Engineer: The target is a META domain-containing protein from Rufibacter glacialis: MKMNSKLAAIAVSLLLLSSCAPNATPTTSTTTASVQTNDTKLLNGSWRLISLNGKAVSSADVSRTPQLTFQVAEQRVNGFTGCNRVFGGATATATHLTFQHLGSTRMACAEENLEQPFLAALSDTTLAYQVTSTQLTLLKENQPVLVFTRTKAE

The starting design is a 65-residue minibinder: GRFELLLQFNGRRYEEFLREVRRYARRRRRNIRVVREGDEVLIYADDEDEAYVIYEIYFDLRRRR

Here is the predicted structure of the unmutated complex.
Amino acid sequence: MKMNSKLAAIAVSLLLLSSCAPNATPTTSTTTASVQTNDTKLLNGSWRLISLNGKAVSSADVSRTPQLTFQVAEQRVNGFTGCNRVFGGATATATHLTFQHLGSTRMACAEENLEQPFLAALSDTTLAYQVTSTQLTLLKENQPVLVFTRTKAE
Amino acid sequence: GRFELLLQFNGRRYEEFLREVRRYARRRRRNIRVVREGDEVLIYADDEDEAYVIYEIYFDLRRRR
């Protein structure tokens, strides 16, 4: 049982000291939506993986490094998983890249390889992309999942 | 080393695919094995060029519908 009367205390207050509200002018970042479009013809050619799910891919062994080659007019992609070859359809718009009907060879892979996460990133899905003359980035939910550098065709 | 081609087939058109592969195999006198397990189809081809031909049959069939 708790009986507690309020007691008003006479307060002497020096409280008029300014807590000036900090005038933190919130910096309002007005982000203007920009049109991020690509020249789809830049996709043509061959690309070597340099990052997978945000982790750098070693280039020490090019023979085990995943690669993609696009033929945009034919809506085709083929590649290398680091272990097996991959074939597929690839349709590009100015903003998105869709991979469809992927098939692959089926060799036994070394225990340490990138095949499964590489193929998982490409499996029958649509990805946003950004492409330049030297770099290709595929994004899922605004996060880079694959980053490539252009290779010279031989 | 023979080439094994793995395809994803989610149901429809498998019978048509198999007919087209068998038609190709007869015309080219090839012994091509096709094994289906669920939604996956494994093709045993003699070399990379043949695997690509079988992939082209698959791709053409899948994109028409």

How does it sit?

Analyst: Binder strand 1 pairs with the target backbone, Glu4 with Arg106 and Leu6 with Ser104, while binder helix 2 lies across target Phe87, His101 and Arg76. Every structure and binding effect here is computed, not measured. The best design so far is our reference.

Engineer: Which way does Glu4→Arg + Tyr58→Phe + Phe59→Arg shift affinity?

Analyst: Sharply downward, by prediction, with no reliable pose. Binder Phe59 originally packs against target Arg76, Gly89 and His101. Arginine there may repel Arg76, though no substitution is tested alone.

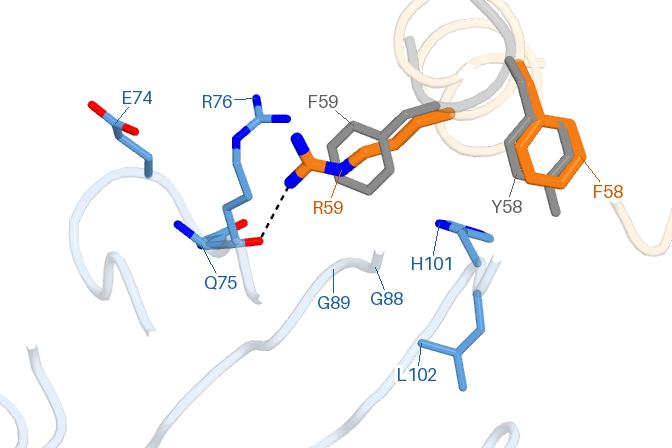
Phe59→Arg and Tyr58→Phe near target Arg76 and His101, with old side chains gray, new ones orange and target residues blue. Throughout, dashed lines are the polar contacts of just the one model drawn; the description keeps to bonds found in a majority of the models.

Engineer: Does Glu4→Gly + Tyr55→His + Arg62→Leu bind better or worse than the reference?

Analyst: Worse, as modelled. Gly4 keeps the backbone bond and Leu62 still meets target His101. His55 still packs on target Phe87 but trades a hydrogen bond to Gly88's backbone for one to Phe87's. The smaller ring or glycine's flexibility could be responsible.

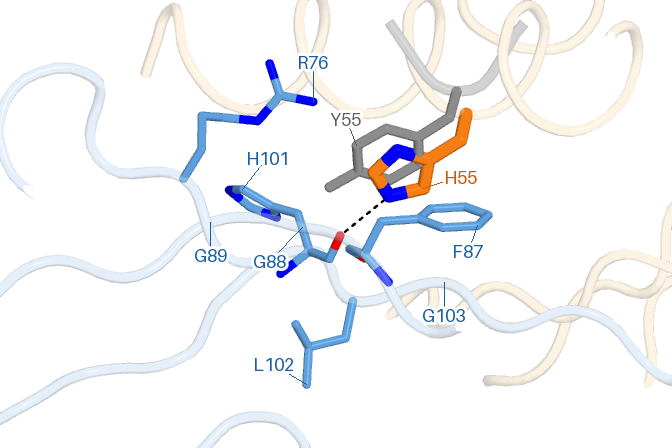
Tyr55→His beside target Phe87, Gly88 and His101.

Engineer: How does Leu6→Tyr + Tyr55→Phe + Arg63→Glu change binding?

Analyst: It erodes predicted binding, and the pose becomes uncertain. Phenylalanine lacks the hydroxyl that lets binder Tyr55 bond to the target backbone, one possible cause among three changes.

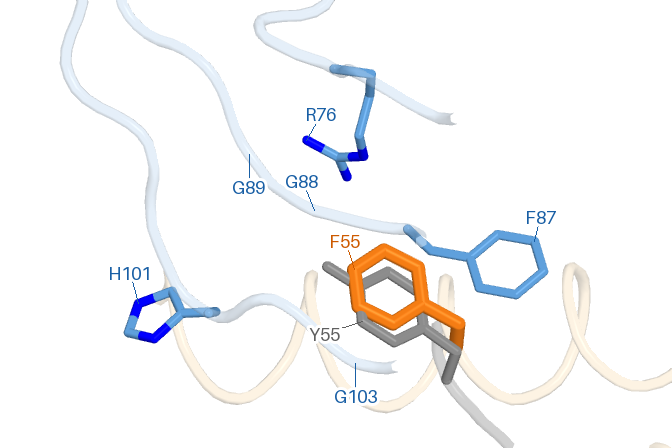
Tyr55→Phe beside target Phe87, Gly88 and His101.

Engineer: If built, would Glu4→Gln + Leu42→Val + Arg62→Met beat the reference?

Analyst: Most likely, yes, by prediction, so it becomes the reference. The contacts persist: Gln4 bonds to target Arg106's backbone, Val42 on strand 3 packs against that residue, and Met62 against target His101. They don't reveal which substitution helps.

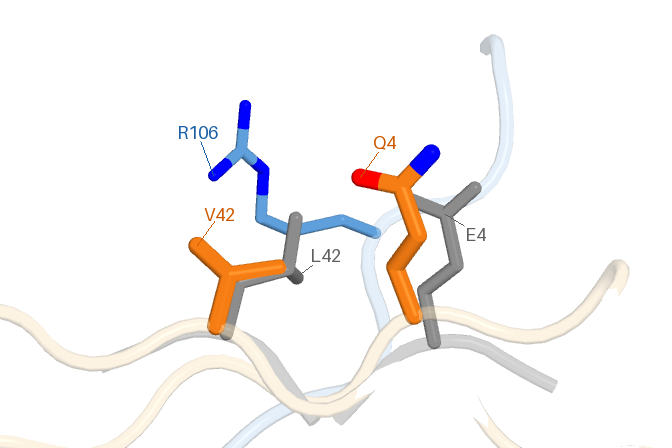
Glu4→Gln and Leu42→Val beside target Arg106.

Engineer: What does Tyr52→Glu do to complex formation?

Analyst: It is predicted to leave it about unaffected. Glutamate packs against target Phe87 as tyrosine does, so a ring seems dispensable here. The reference keeps Tyr52.

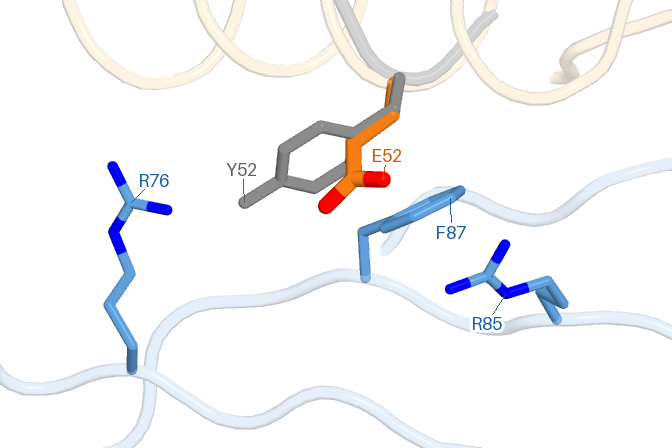
Tyr52→Glu near target Arg85 and Phe87.

Engineer: Where does Tyr58→His move affinity?

Analyst: Downward; predicted affinity drops. Tyrosine rests against target His101, whereas the smaller histidine only grazes it, suggesting that reach matters.

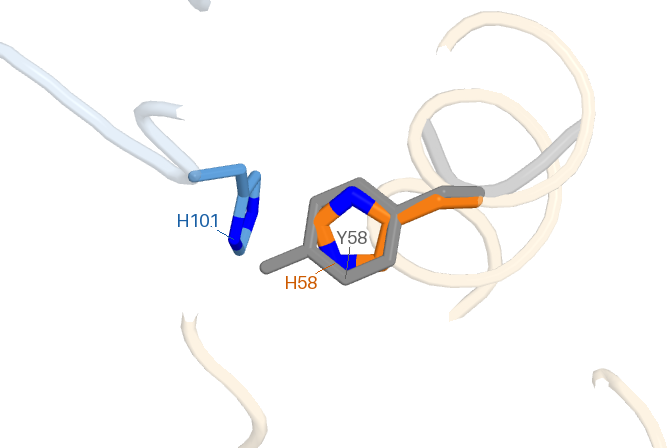
Tyr58→His beside target His101.

Engineer: Is binding better or worse with Asp49→Glu?

Analyst: Neither; modelled binding looks about equal. Neither side chain makes lasting target contact from this spot on helix 2, and Asp49 stays.

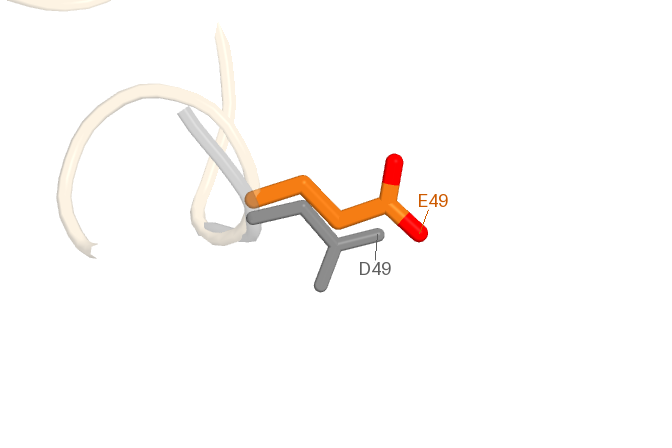
Asp49→Glu, with no target residue close enough to draw.

Engineer: Briefly, how does Leu5→Asn + Val42→Ile + Arg63→Gln affect binding?

Analyst: It weakens predicted binding. Leu5 packs against target Phe87, but polar Asn5 merely brushes target Leu102, Gly103 and Ser104. Ile42 still meets target Arg106, and Gln63 removes a positive charge near target Arg76. The lost hydrophobic contact is a plausible culprit.

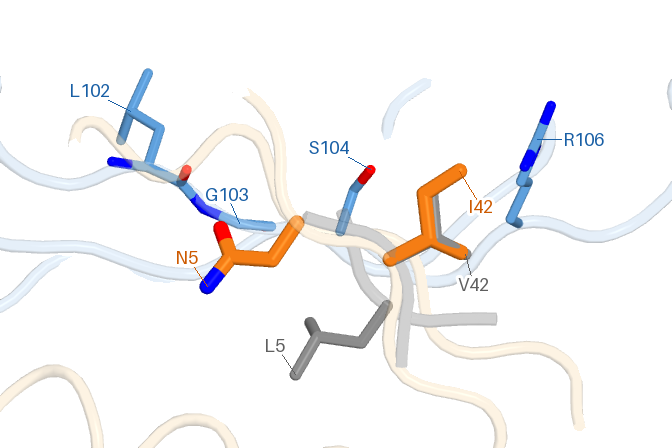
Leu5→Asn and Val42→Ile near target Leu102, Gly103, Ser104 and Arg106, with the old binder laid onto the new pose.

Engineer: Would Phe3→Trp + Glu48→Thr + Met62→Asp outdo the reference?

Analyst: Probably not; it is predicted to fall far short, with no dependable pose. Threonine cannot reproduce binder Glu48's salt bridge to target Arg85, and aspartate puts a short, charged group where Met62 meets target His101. Phe3 has no steady target contact to lose. The blame can't be divided.

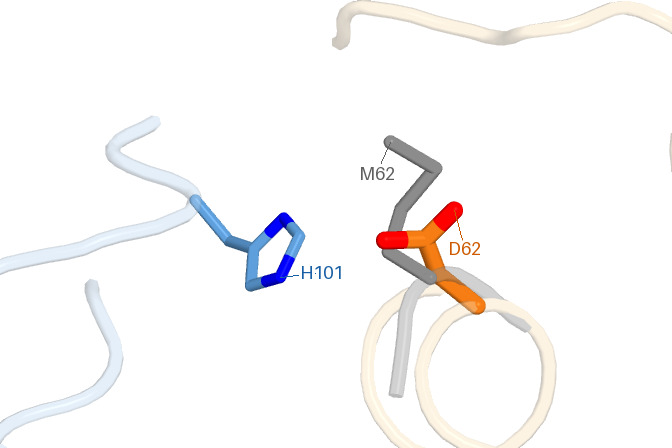
Met62→Asp beside target His101.

Engineer: Predict the effect of Gln4→Met + Tyr55→Met + Arg63→Lys on complex formation.

Analyst: It is predicted to be strongly disfavoured, and the placement is unresolved. Methionine has neither Tyr55's ring for target Phe87 nor its hydroxyl, which may matter more than the accompanying changes.

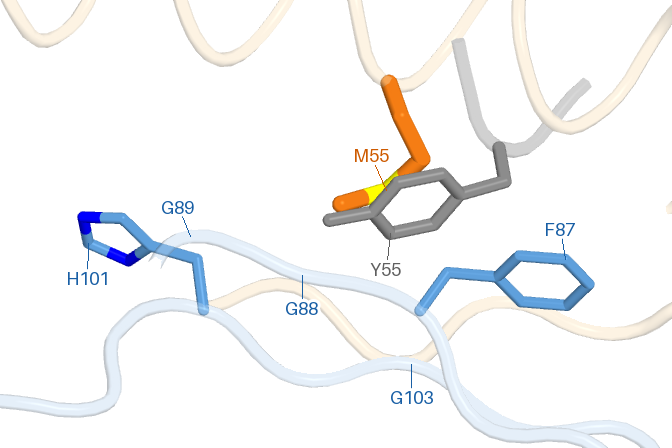
Tyr55→Met beside target Phe87, Gly88 and His101.

Engineer: In which direction does Met62→Tyr push affinity?

Analyst: Downward, according to the prediction. Both side chains pack against target His101, so the contacts don't explain the drop.

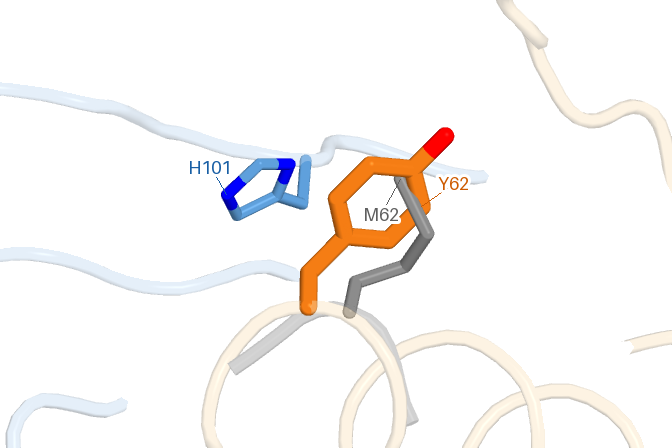
Met62→Tyr beside target His101.

Engineer: Does Val42→Leu + Glu56→Val + Phe59→Tyr leave binding better or worse?

Analyst: Far worse, as computed. Val56 loses the salt bridge to target Arg76, and Leu42 hardly reaches target Arg106. Tyr59 keeps its packing and adds a hydrogen bond to target Gln75's backbone, while binder Tyr55 gains packing on target Gly88. The lost charge pair may outweigh those gains.

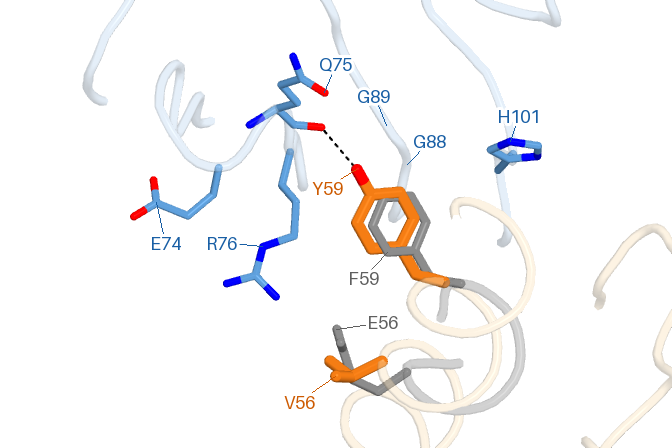
Phe59→Tyr and Glu56→Val near target Gln75, Arg76 and His101.

Engineer: What does Arg2→Pro do to binding?

Analyst: It leaves predicted binding about as is. This early position in strand 1 has no stable target contact either way. The reference keeps Arg2.

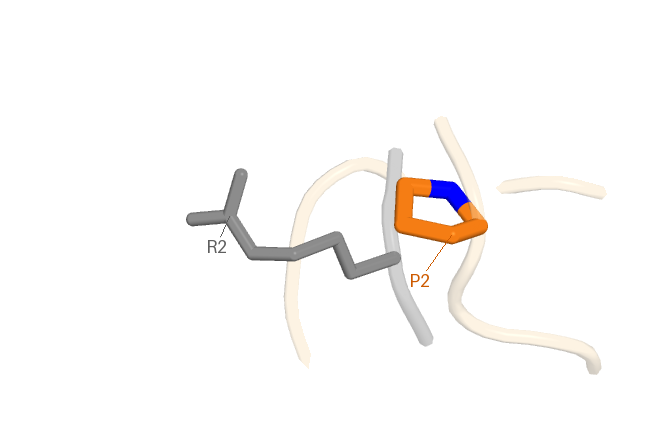
Arg2→Pro, with no target residue within drawing range.

Engineer: Assuming Leu6→Pro were built, would it beat the reference?

Analyst: Probably not; the prediction puts it far behind, without a trustworthy pose. Leu6 bonds backbone to backbone with target Ser104. Proline lacks an amide hydrogen and distorts strands, so it likely breaks that pairing.

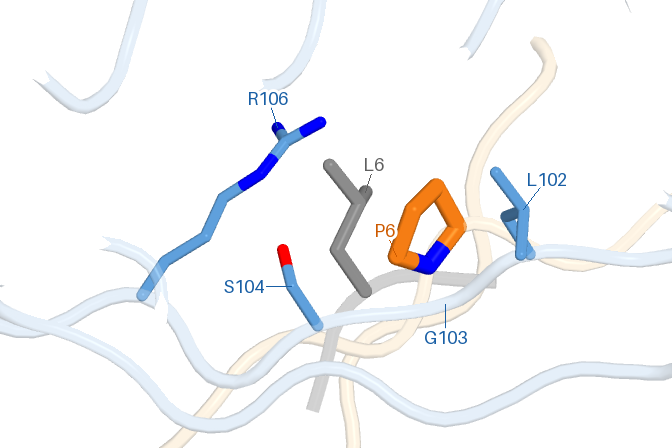
Leu6→Pro near target Ser104 and Arg106.

Engineer: How does complex formation fare with Arg2→Glu + Tyr52→Asp + Tyr58→Ile?

Analyst: It is predicted to be disfavoured. Asp52 exchanges packing on target Phe87 for a salt bridge with target Arg85, binder Phe59 gains contact with target Gly88, and Glu2 stays clear. Ile58 loses target His101, which fits the histidine result but isn't isolated here.

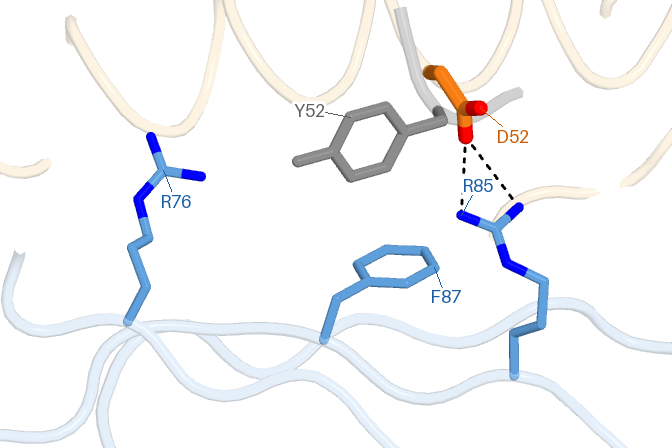
Tyr52→Asp near target Arg85 and Phe87.

Engineer: Which way does Tyr58→Thr shift affinity?

Analyst: Steeply downward, in the model. Threonine makes no lasting contact with target His101. It also suits helices poorly, which may add to the cost.

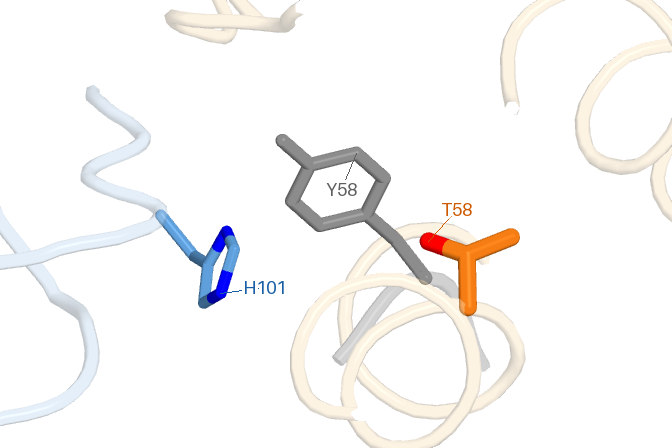
Tyr58→Thr near target His101.

Engineer: Is Ala51→Ile better or worse than the reference?

Analyst: Far better, by prediction, and it becomes the reference. Alanine on helix 2 makes no steady target contact, whereas isoleucine reaches target Phe87. It probably fills a hydrophobic gap around the ring that binder Leu5, Tyr52 and Tyr55 already touch.

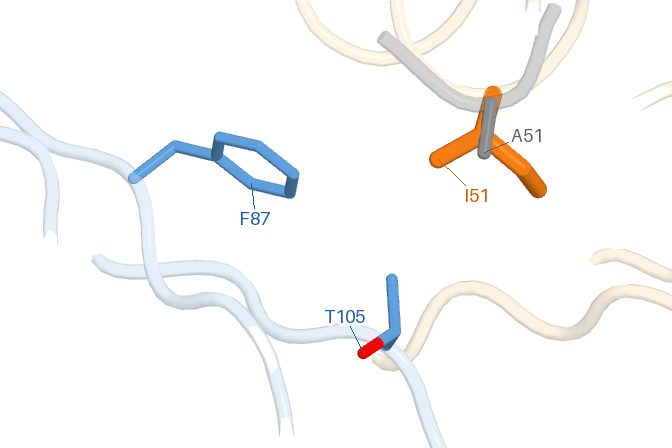
Ala51→Ile near target Phe87 and Thr105.

Engineer: Which design is best overall?

Analyst: The one carrying Glu4→Gln + Leu42→Val + Ala51→Ile + Arg62→Met: GRFQLLLQFNGRRYEEFLREVRRYARRRRRNIRVVREGDEVVIYADDEDEIYVIYEIYFDLMRRR

It is predicted to bind far better than the start, with a confidently modelled interface.

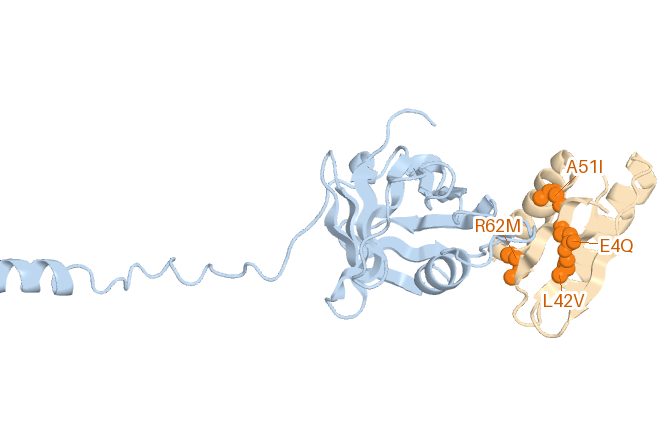
The final complex, target pale blue and binder pale orange, with side chains that differ from the start as orange spheres.

Engineer: So what does this target want from a binder?

Analyst: The predictions favour strand pairing from binder positions 4 and 6 to target Arg106 and Ser104, plus hydrophobic cover for target Phe87 from Leu5, Tyr55 and, most clearly, Ile51. Around target His101 they favour a large ring at binder position 58, and methionine over tyrosine at 62. Tyr55's ring and hydroxyl, Phe59's packing and Glu56's salt bridge to target Arg76 look worth keeping, though that evidence comes only from combined substitutions.

Binder positions 2, 49 and 52 each tolerate the lone substitution tried. Avoid proline at position 6 and smaller side chains at 58, and don't assume that an added hydrogen bond or salt bridge will repay contacts lost elsewhere.